Interface changes in a nanobody against a Leptospira PilZ domain-containing protein

Target sequence: MAPIQEKRKHVRVKPLENEPVEIHLMGTSLLDVLYASDISLGGVGIVAPNHFDEWDMNETVEILVALPGDLADFLAKGVIKQIGKKSKELGVYGVQFTAIGPKGKQDLQVYVNRMVRQGRVLN

Starting nanobody sequence: QLQLVESGGGLVQAGGSLRLSCTASGSTDAAGWFRQGPGKEREFVAYIRLSRDSAYYADSVKGRFTISRDNAKNTLYLQMNSLKSEDTAVYYCAARTLSRGSYSVWGKGTRVTVSS

Predicted structure:
């Protein structure tokens, strides 16, 4: 049996409504703030209005992820891997991270662990 | 409506320095510098979150460029040192307003040309 390198699944968590994760856009055409629907060590779901059409599939993006509370902001690079619908008015952009600094990754892990302990895990 | 005016662009020799200014007509929550080189897409250069006084830089400019602000003058600066020919671009200031319904506003740009 040939060895199979399974894609590691990252635990995805949903931010609390009163402690949002802000996503500050650093792209070519927009400097704005959106919010995460979910986040993991491997990526982030970003909520945007359905008429937001600044990003295409496989586009490279650069964002500042602002974690709530005492955790630091960090820059991340990523690629749009999914564009979906959340509601009549809102869509979600799935971003797969391609670069996060070590400090950012540590803080993100702390945040994810905190949300897991609060039962905020998504399947 | 928020308006942004850049200034300070010009011709400079490689290795030289230049300081760009961006004056805002009102208060901002966050601001940054972007640039568009000949035949290229506009790219991120530097960003500052005013509420946290934190600055972030593109890898291509780290250690050479410094973003700063003067809140009394509603002015954002970009100090560019050790300039290279690849820094040749139109530089744009962009900012987000403090008012509800935050949105980005862009300046008209200021041209920087780096010659050898």
């Amino acid at each position: 049996m040939a060895p199979i390198q399974e894609k590691r699944k990252h635990v995805r968590v949903k931010p609390l409504e009163n402690e949002p994760v802000e996503i500050h856009l650093m792209g070519t055409s927009l400097l704005d703030v959106l919010y995460a629907s979910d986040i993991s060590l491997g990526g982030v779901g970003i909520v945007a209005p359905n008429h937001f059409d600044e990003w295409d599939m496989n586009e490279t993006v650069e964002i500042l992820v602002a974690l709530p509370g005492d955790l630091a902001d960090f820059l991340a690079k990523g690629v749009i891997k999914q564009i979906g619908k959340k509601s009549k008015e809102l869509g979600v952009y799935g971003v797969q991270f391609t670069a996060i600094g070590p400090k950012g990754k540590q803080d993100l892990q702390v945040y994810v662990n905190r949300m897991v302990r609060q039962g905020r895990v998504l399947n | 409506q928020l308006q942004l005016v850049e200034s300070g662009g010009g011709l400079v020799q490689a290795g030289g320095s230049l300081r760009l200014s961006c004056t805002a007509s009102g208060s901002t929550d966050a601001a940054g510098w972007f640039r568009q080189g000949p035949g290229k897409e506009r790219e991120f250069v530097a960003y500052i979150r005013l509420s946290r006084d934190s600055a972030y830089y593109a890898d291509s400019v780290k250690g050479r460029f410094t973003i700063s602000r003067d809140n009394a003058k509603n002015t954002l600066y970009l100090q560019m040192n050790s300039l290279k020919s690849e820094d040749t671009a139109v530089y744009y200031c962009a900012a987000r307003t403090l008012s509800r319904g935050s949105y980005s506003v862009w300046g008209k740009g200021t041209r920087v040309t780096v010659s050898s």

The site on this PilZ domain-containing protein lies mostly on strands. It combines hydrophobic target residues (M26, L30, L31, V33, L64, L75) with polar and charged ones (H24, D32, D73, K77). Numbering is sequential along each chain and follows no antibody scheme. All structures and binding effects described here are computed, not measured. Each round modifies the best design so far, called the working design, and is compared with it.

Round 1 makes S102R/S104G in the binder. S102 has no stable partner, and S104 rests against target L31. The pair is predicted to be advantageous and enters the working design. R102 forms a salt bridge with target D32 and contacts target P49, while G104 makes a main-chain hydrogen bond with the backbone of target L31. Charge pairing and a closer backbone approach may both contribute.

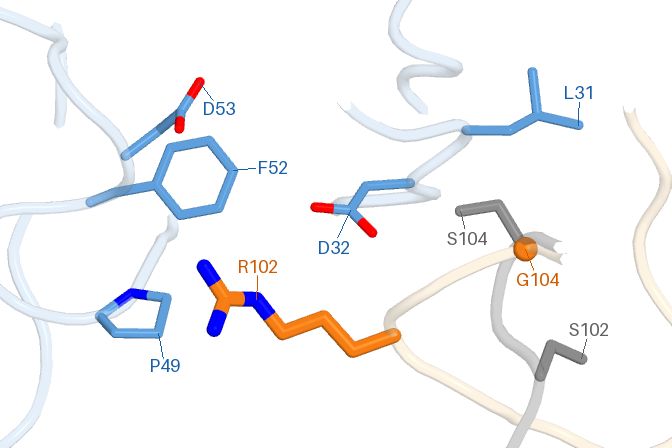
S102R/S104G near target L31, D32 and P49, with the old binder laid onto the new pose, old side chains gray, new ones orange and target residues blue. These views use one predicted model apiece and draw its polar contacts as dashes; the text follows the consensus of the predictions, so the two can differ.

Round 2 tests R52S/R102N. Binder R52 hydrogen-bonds to the backbone of target L67, G69 and L71 and pairs with target D73, while R102 engages target D32 and P49. Binding is predicted to weaken greatly, and the changes are dropped. No reliable bound arrangement emerges. Removing both arginines from acidic partners may be too costly, but neither change can be blamed alone.

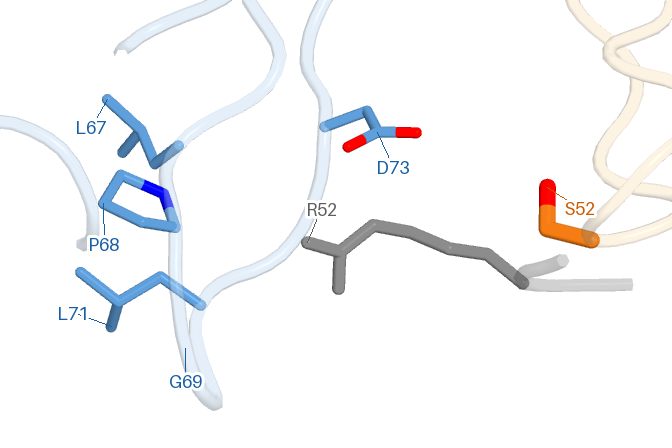
R52S with target L67, G69, L71 and D73.

Round 3 introduces Y56D, replacing a tyrosine that lies against target L64, D73 and L75 and hydrogen-bonds to that aspartate. The change is predicted to be severely damaging and is discarded. The variant cannot be placed with confidence, plausibly because aspartate uncovers the leucines and brings negative charge near target D73.

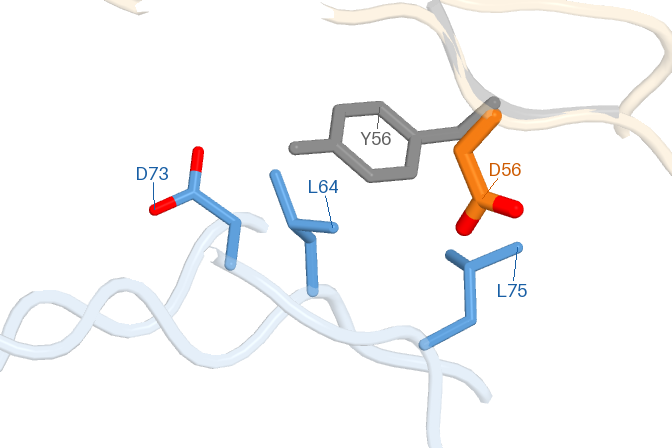
Y56D laid onto the earlier pose, with target L64, D73 and L75.

Round 4 tries Y47F/A94M. Binder Y47 hydrogen-bonds to target H24 and contacts target H24, M26, L31 and L64, and A94 also meets target L31. The pair is predicted to weaken binding sharply and is not kept. Its binding geometry is uncertain. Loss of the tyrosine hydroxyl or crowding by methionine could be responsible.

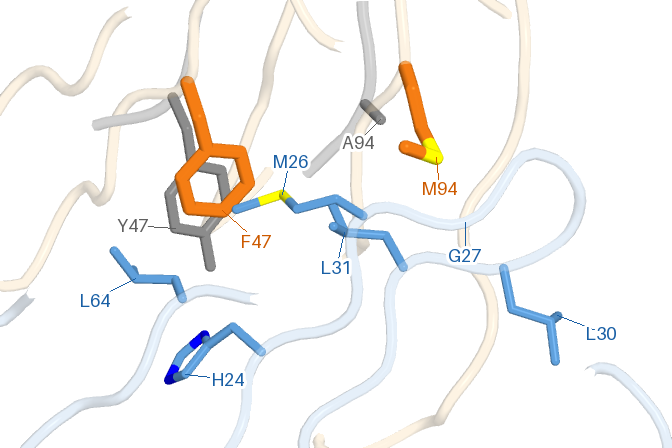
Y47F/A94M with target H24, M26, L31 and L64.

Round 5 makes R96I, where the arginine touches target V33. This change is predicted to strengthen binding and is carried forward. I96 spreads across target L31, D32 and V33, although binder Y47 loses contact with target L31. A compact, branched hydrocarbon probably fits this largely nonpolar stretch of strand better than a long, charged side chain.

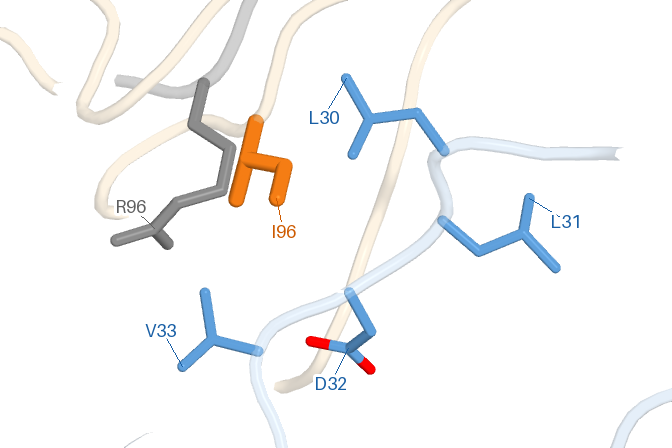
R96I beside target L31, D32 and V33.

Round 6 applies Y47L/A95F. Binder Y47 now contacts target H24, M26 and L64, keeping its hydrogen bond, whereas A95 has no lasting contact. Predicted binding is much weaker, so the working design stands. The model gives no dependable pose. Leucine lacks both ring and hydroxyl, and the added phenylalanine might separately disturb the binder's own packing.

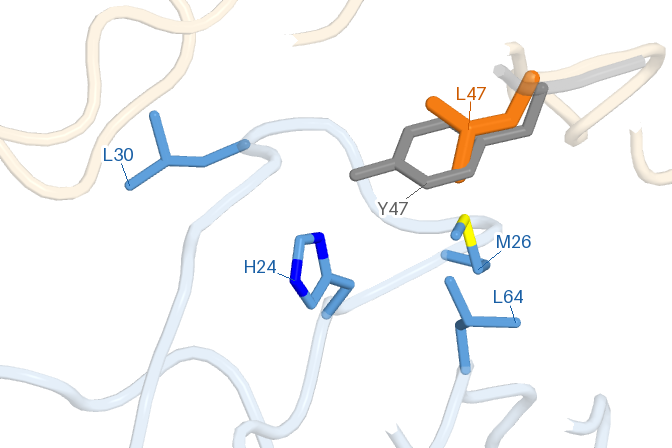
Y47L with target H24, M26 and L64.

Round 7 examines A94D/Y103K. At this stage A94 has no steady partner, and Y103 only grazes target L31 and D32. The pair is predicted to be damaging and is set aside. D94 contacts target L31 and hydrogen-bonds to its backbone, while K103 brushes target D32. Binder Y47 regains target L31, but binder F34 loses target M26. The cost of placing a carboxylate beside a leucine may outweigh the new bond, although the lost ring could also matter.

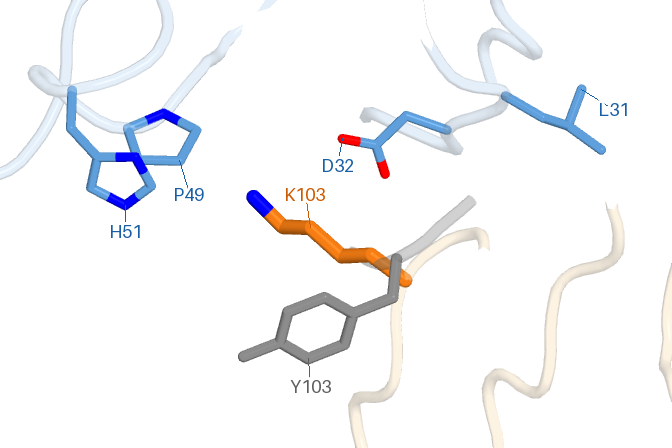
Y103K near target L31 and D32.

Round 8 makes Y47R/Y56F. These tyrosines hydrogen-bond to target H24 and D73, respectively, and both lean on target L64. A large loss of binding is predicted, and neither change is retained. No trustworthy complex results. Both hydroxyls are gone, and arginine may sit poorly against target M26 and L64.

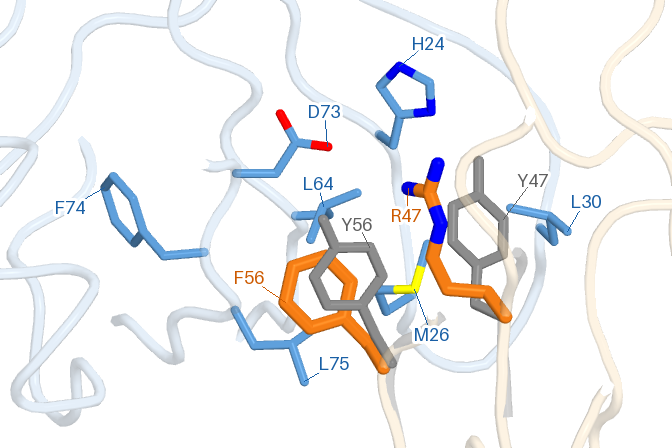
Y47R/Y56F laid onto the earlier pose, with target H24, M26, L64, D73 and L75.

Round 9 tests A30Q/Y47W. Binder A30 just reaches target H24, the hydrogen-bond partner of binder Y47. The combination is predicted to be highly damaging and is dropped. Its contacts cannot be assigned reliably. Tryptophan is aromatic but bulkier, with a differently placed donor, and glutamine might compete for the same space.

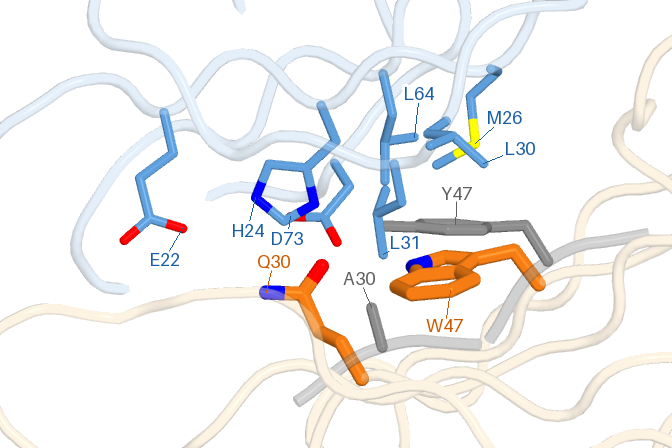
A30Q/Y47W with target H24, M26, L64 and D73.

Round 10 introduces G32Y/S54V at binder positions lacking stable target contacts. The pair is predicted to weaken binding greatly and is not adopted. Y32 hydrogen-bonds to target H24 and touches target M26, while V54 finds no partner. Binder Y47 switches its hydrogen bond from target H24 to D73, and binder F34 and F44 lose target M26 and L75, respectively. The new ring seems to gain its contacts by displacing existing ones.

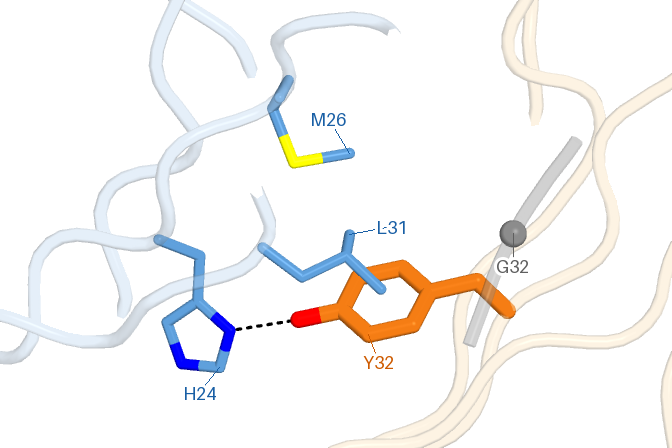
G32Y with target H24, M26 and L31.

Round 11 tries I96F, replacing the isoleucine that covers target L31, D32 and V33. The change is predicted to be damaging, so isoleucine stays. F96 touches the same residues, leaving the result unexplained by contacts alone. A flat, larger ring may simply fit less well.

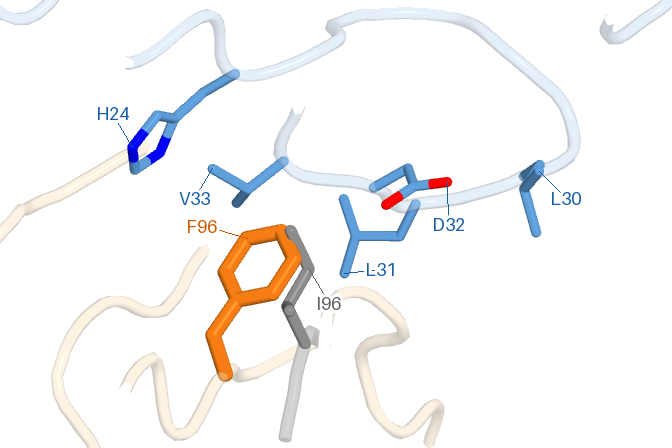
I96F beside target L31, D32 and V33.

Round 12 applies Y47L/Y56G to the tyrosines that together span target H24, M26, L64, D73 and L75. Predicted binding falls steeply, and the working design is unchanged. The binder has no well-defined placement, probably because so much nonpolar surface disappears along with both hydroxyls.

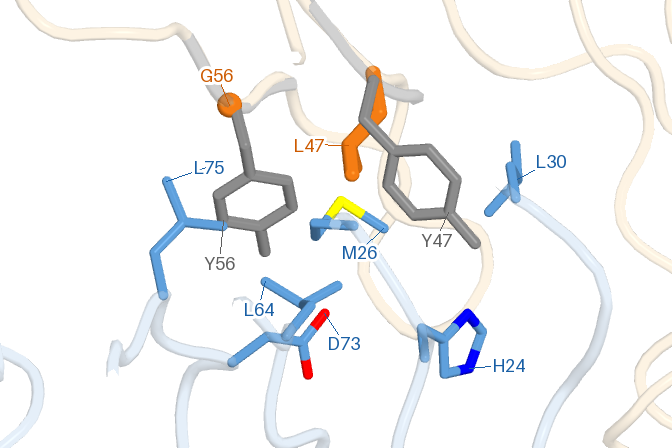
Y47L/Y56G laid onto the earlier pose, with target H24, M26, L64, D73 and L75.

Round 13 makes A30H/Y47L. Binder A30 skims target H24, while Y47 bonds to it and lies on target M26 and L64. This pair is predicted to be severely damaging and is discarded. The bound orientation is unresolved. Histidine apparently cannot make up for the missing tyrosine, and may carry a cost of its own.

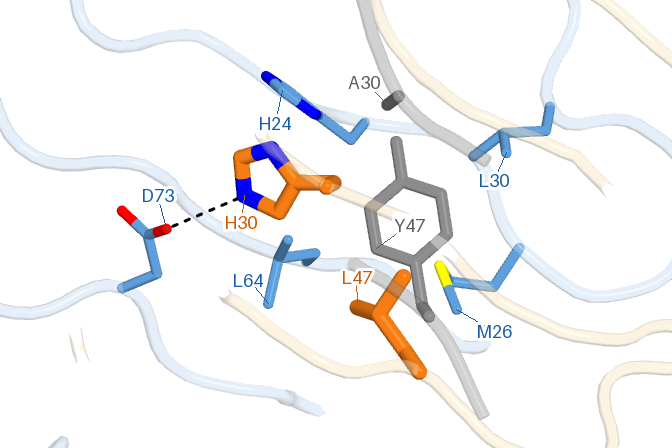
A30H/Y47L with target H24, M26, L64 and D73.

Round 14 examines Y47F/R102Y. Binder Y47 holds target H24, and R102 pairs with target D32 and touches target V33. The changes are predicted to weaken binding sharply and are not kept. No convincing pose is found. The lost hydrogen bond, the lost salt bridge or both could account for this.

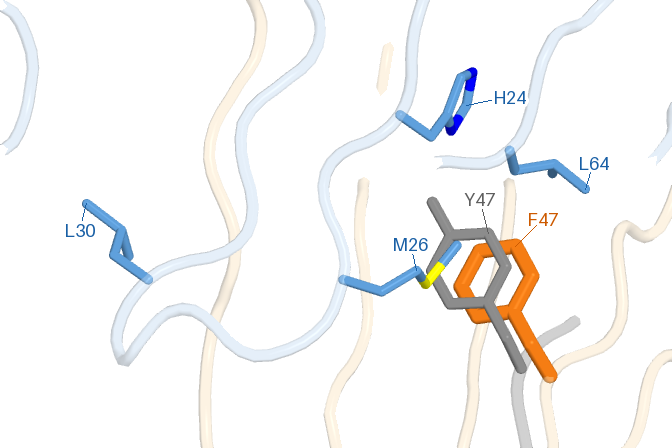
Y47F with target H24, M26 and L64.

Round 15 tests Y56M, where tyrosine covers target L64, D73 and L75 and bonds to the aspartate. The change is predicted to be tolerated, with essentially no gain or loss, and the working design keeps Y56. M56 covers the same residues without the hydrogen bond. Binder R49 loses target L64, and binder G104 loses its backbone bond to target L31. Taken with Y56D, this suggests that nonpolar bulk matters more here than the hydroxyl.

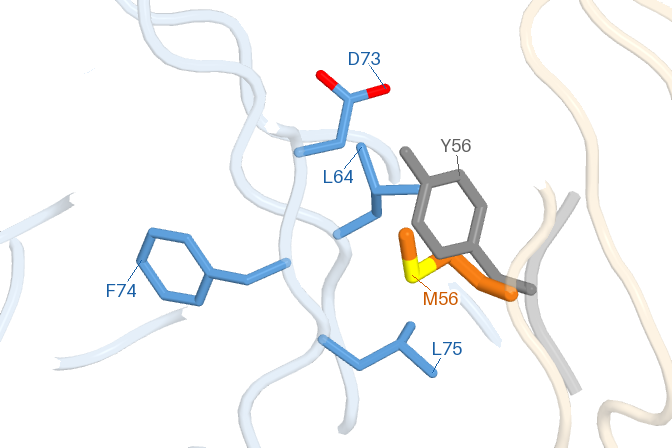
Y56M with target L64, D73 and L75.

Round 16 introduces A30Y/R52S. Binder A30 lightly touches target H24, while R52 engages target D73 and the backbone of target L67, G69 and L71. The pair is predicted to be advantageous and joins the working design. Y30 lies against target H24 and L64 and hydrogen-bonds to target D73, whereas S52 has no stable partner. Binder Y47 recovers target L31, Y56 bonds to the backbone of target D73, and R102 gains a backbone-to-backbone bond with target V33. Binder R49 gives up target H24, L64 and a salt bridge to target E22. The new ring plausibly more than replaces the arginine's contacts, though neither change is tested alone.

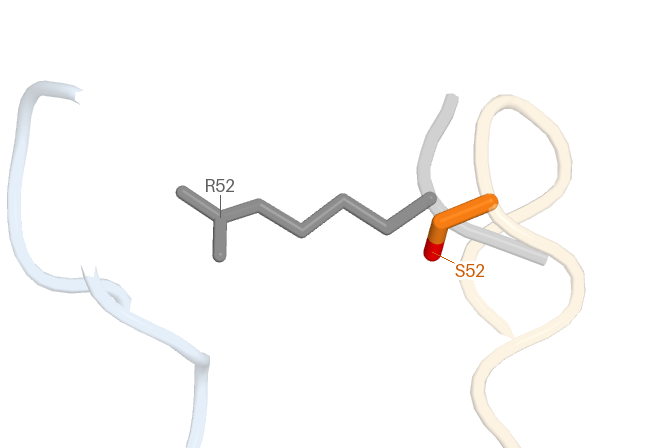
R52S, with the old binder laid onto the new pose and no target residue close enough to draw.

Round 17 tries D29T/Y103R. Binder D29 has no persistent contact, and Y103 rests on target D32. The pair is predicted to leave binding about the same and is not carried forward. T29 remains unengaged, R103 only skims target L31 and D32, and binder Y30 adds packing against target D73. The arginine forms no salt bridge, which may explain why its charge brings no evident benefit.

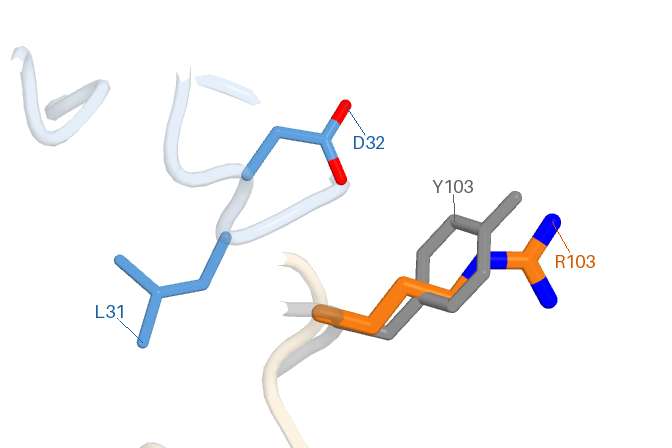
Y103R near target L31 and D32.

The best design overall comes from round 16 and carries A30Y/R52S/R96I/S102R/S104G. It is predicted to bind far better than the starting nanobody, with moderate confidence in the modelled interface.

Final nanobody sequence: QLQLVESGGGLVQAGGSLRLSCTASGSTDYAGWFRQGPGKEREFVAYIRLSSDSAYYADSVKGRFTISRDNAKNTLYLQMNSLKSEDTAVYYCAAITLSRGRYGVWGKGTRVTVSS

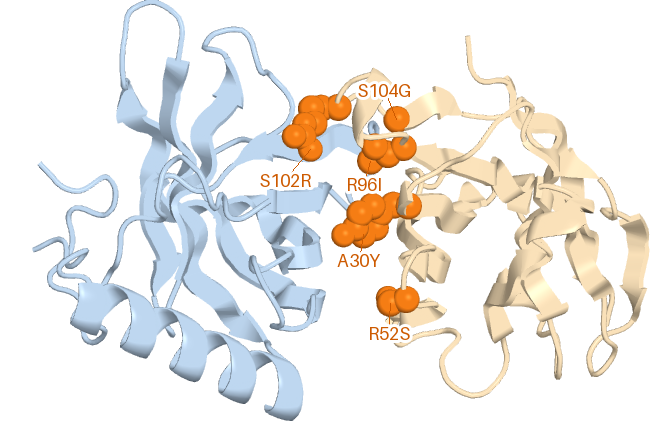
The final complex, with the target pale blue, the binder pale orange and side chains that differ from the start as orange spheres.

The predictions favor a binder that covers the target's hydrophobic residues with aromatic side chains while satisfying nearby polar groups. Binder Y47 bonds to target H24 amid target M26, L31 and L64, and binder Y30 spans target H24, L64 and D73. Binder F34, F44 and W106 add packing, while binder R49 and D59 pair with target D73 and K77, although none of these is varied. Position 56 suits tyrosine or methionine, and position 96 prefers isoleucine to arginine or phenylalanine. Binder R102 and G104, favored as a pair, make backbone bonds to target V33 and L31. Binder R52 can be given up, at least alongside Y30.

The predictions disfavor aspartate at binder position 56 and every tested replacement of Y47 or R102, although those replacements always accompany another change. With the same caveat, they argue against tyrosine at binder position 32 and against methionine or aspartate at position 94.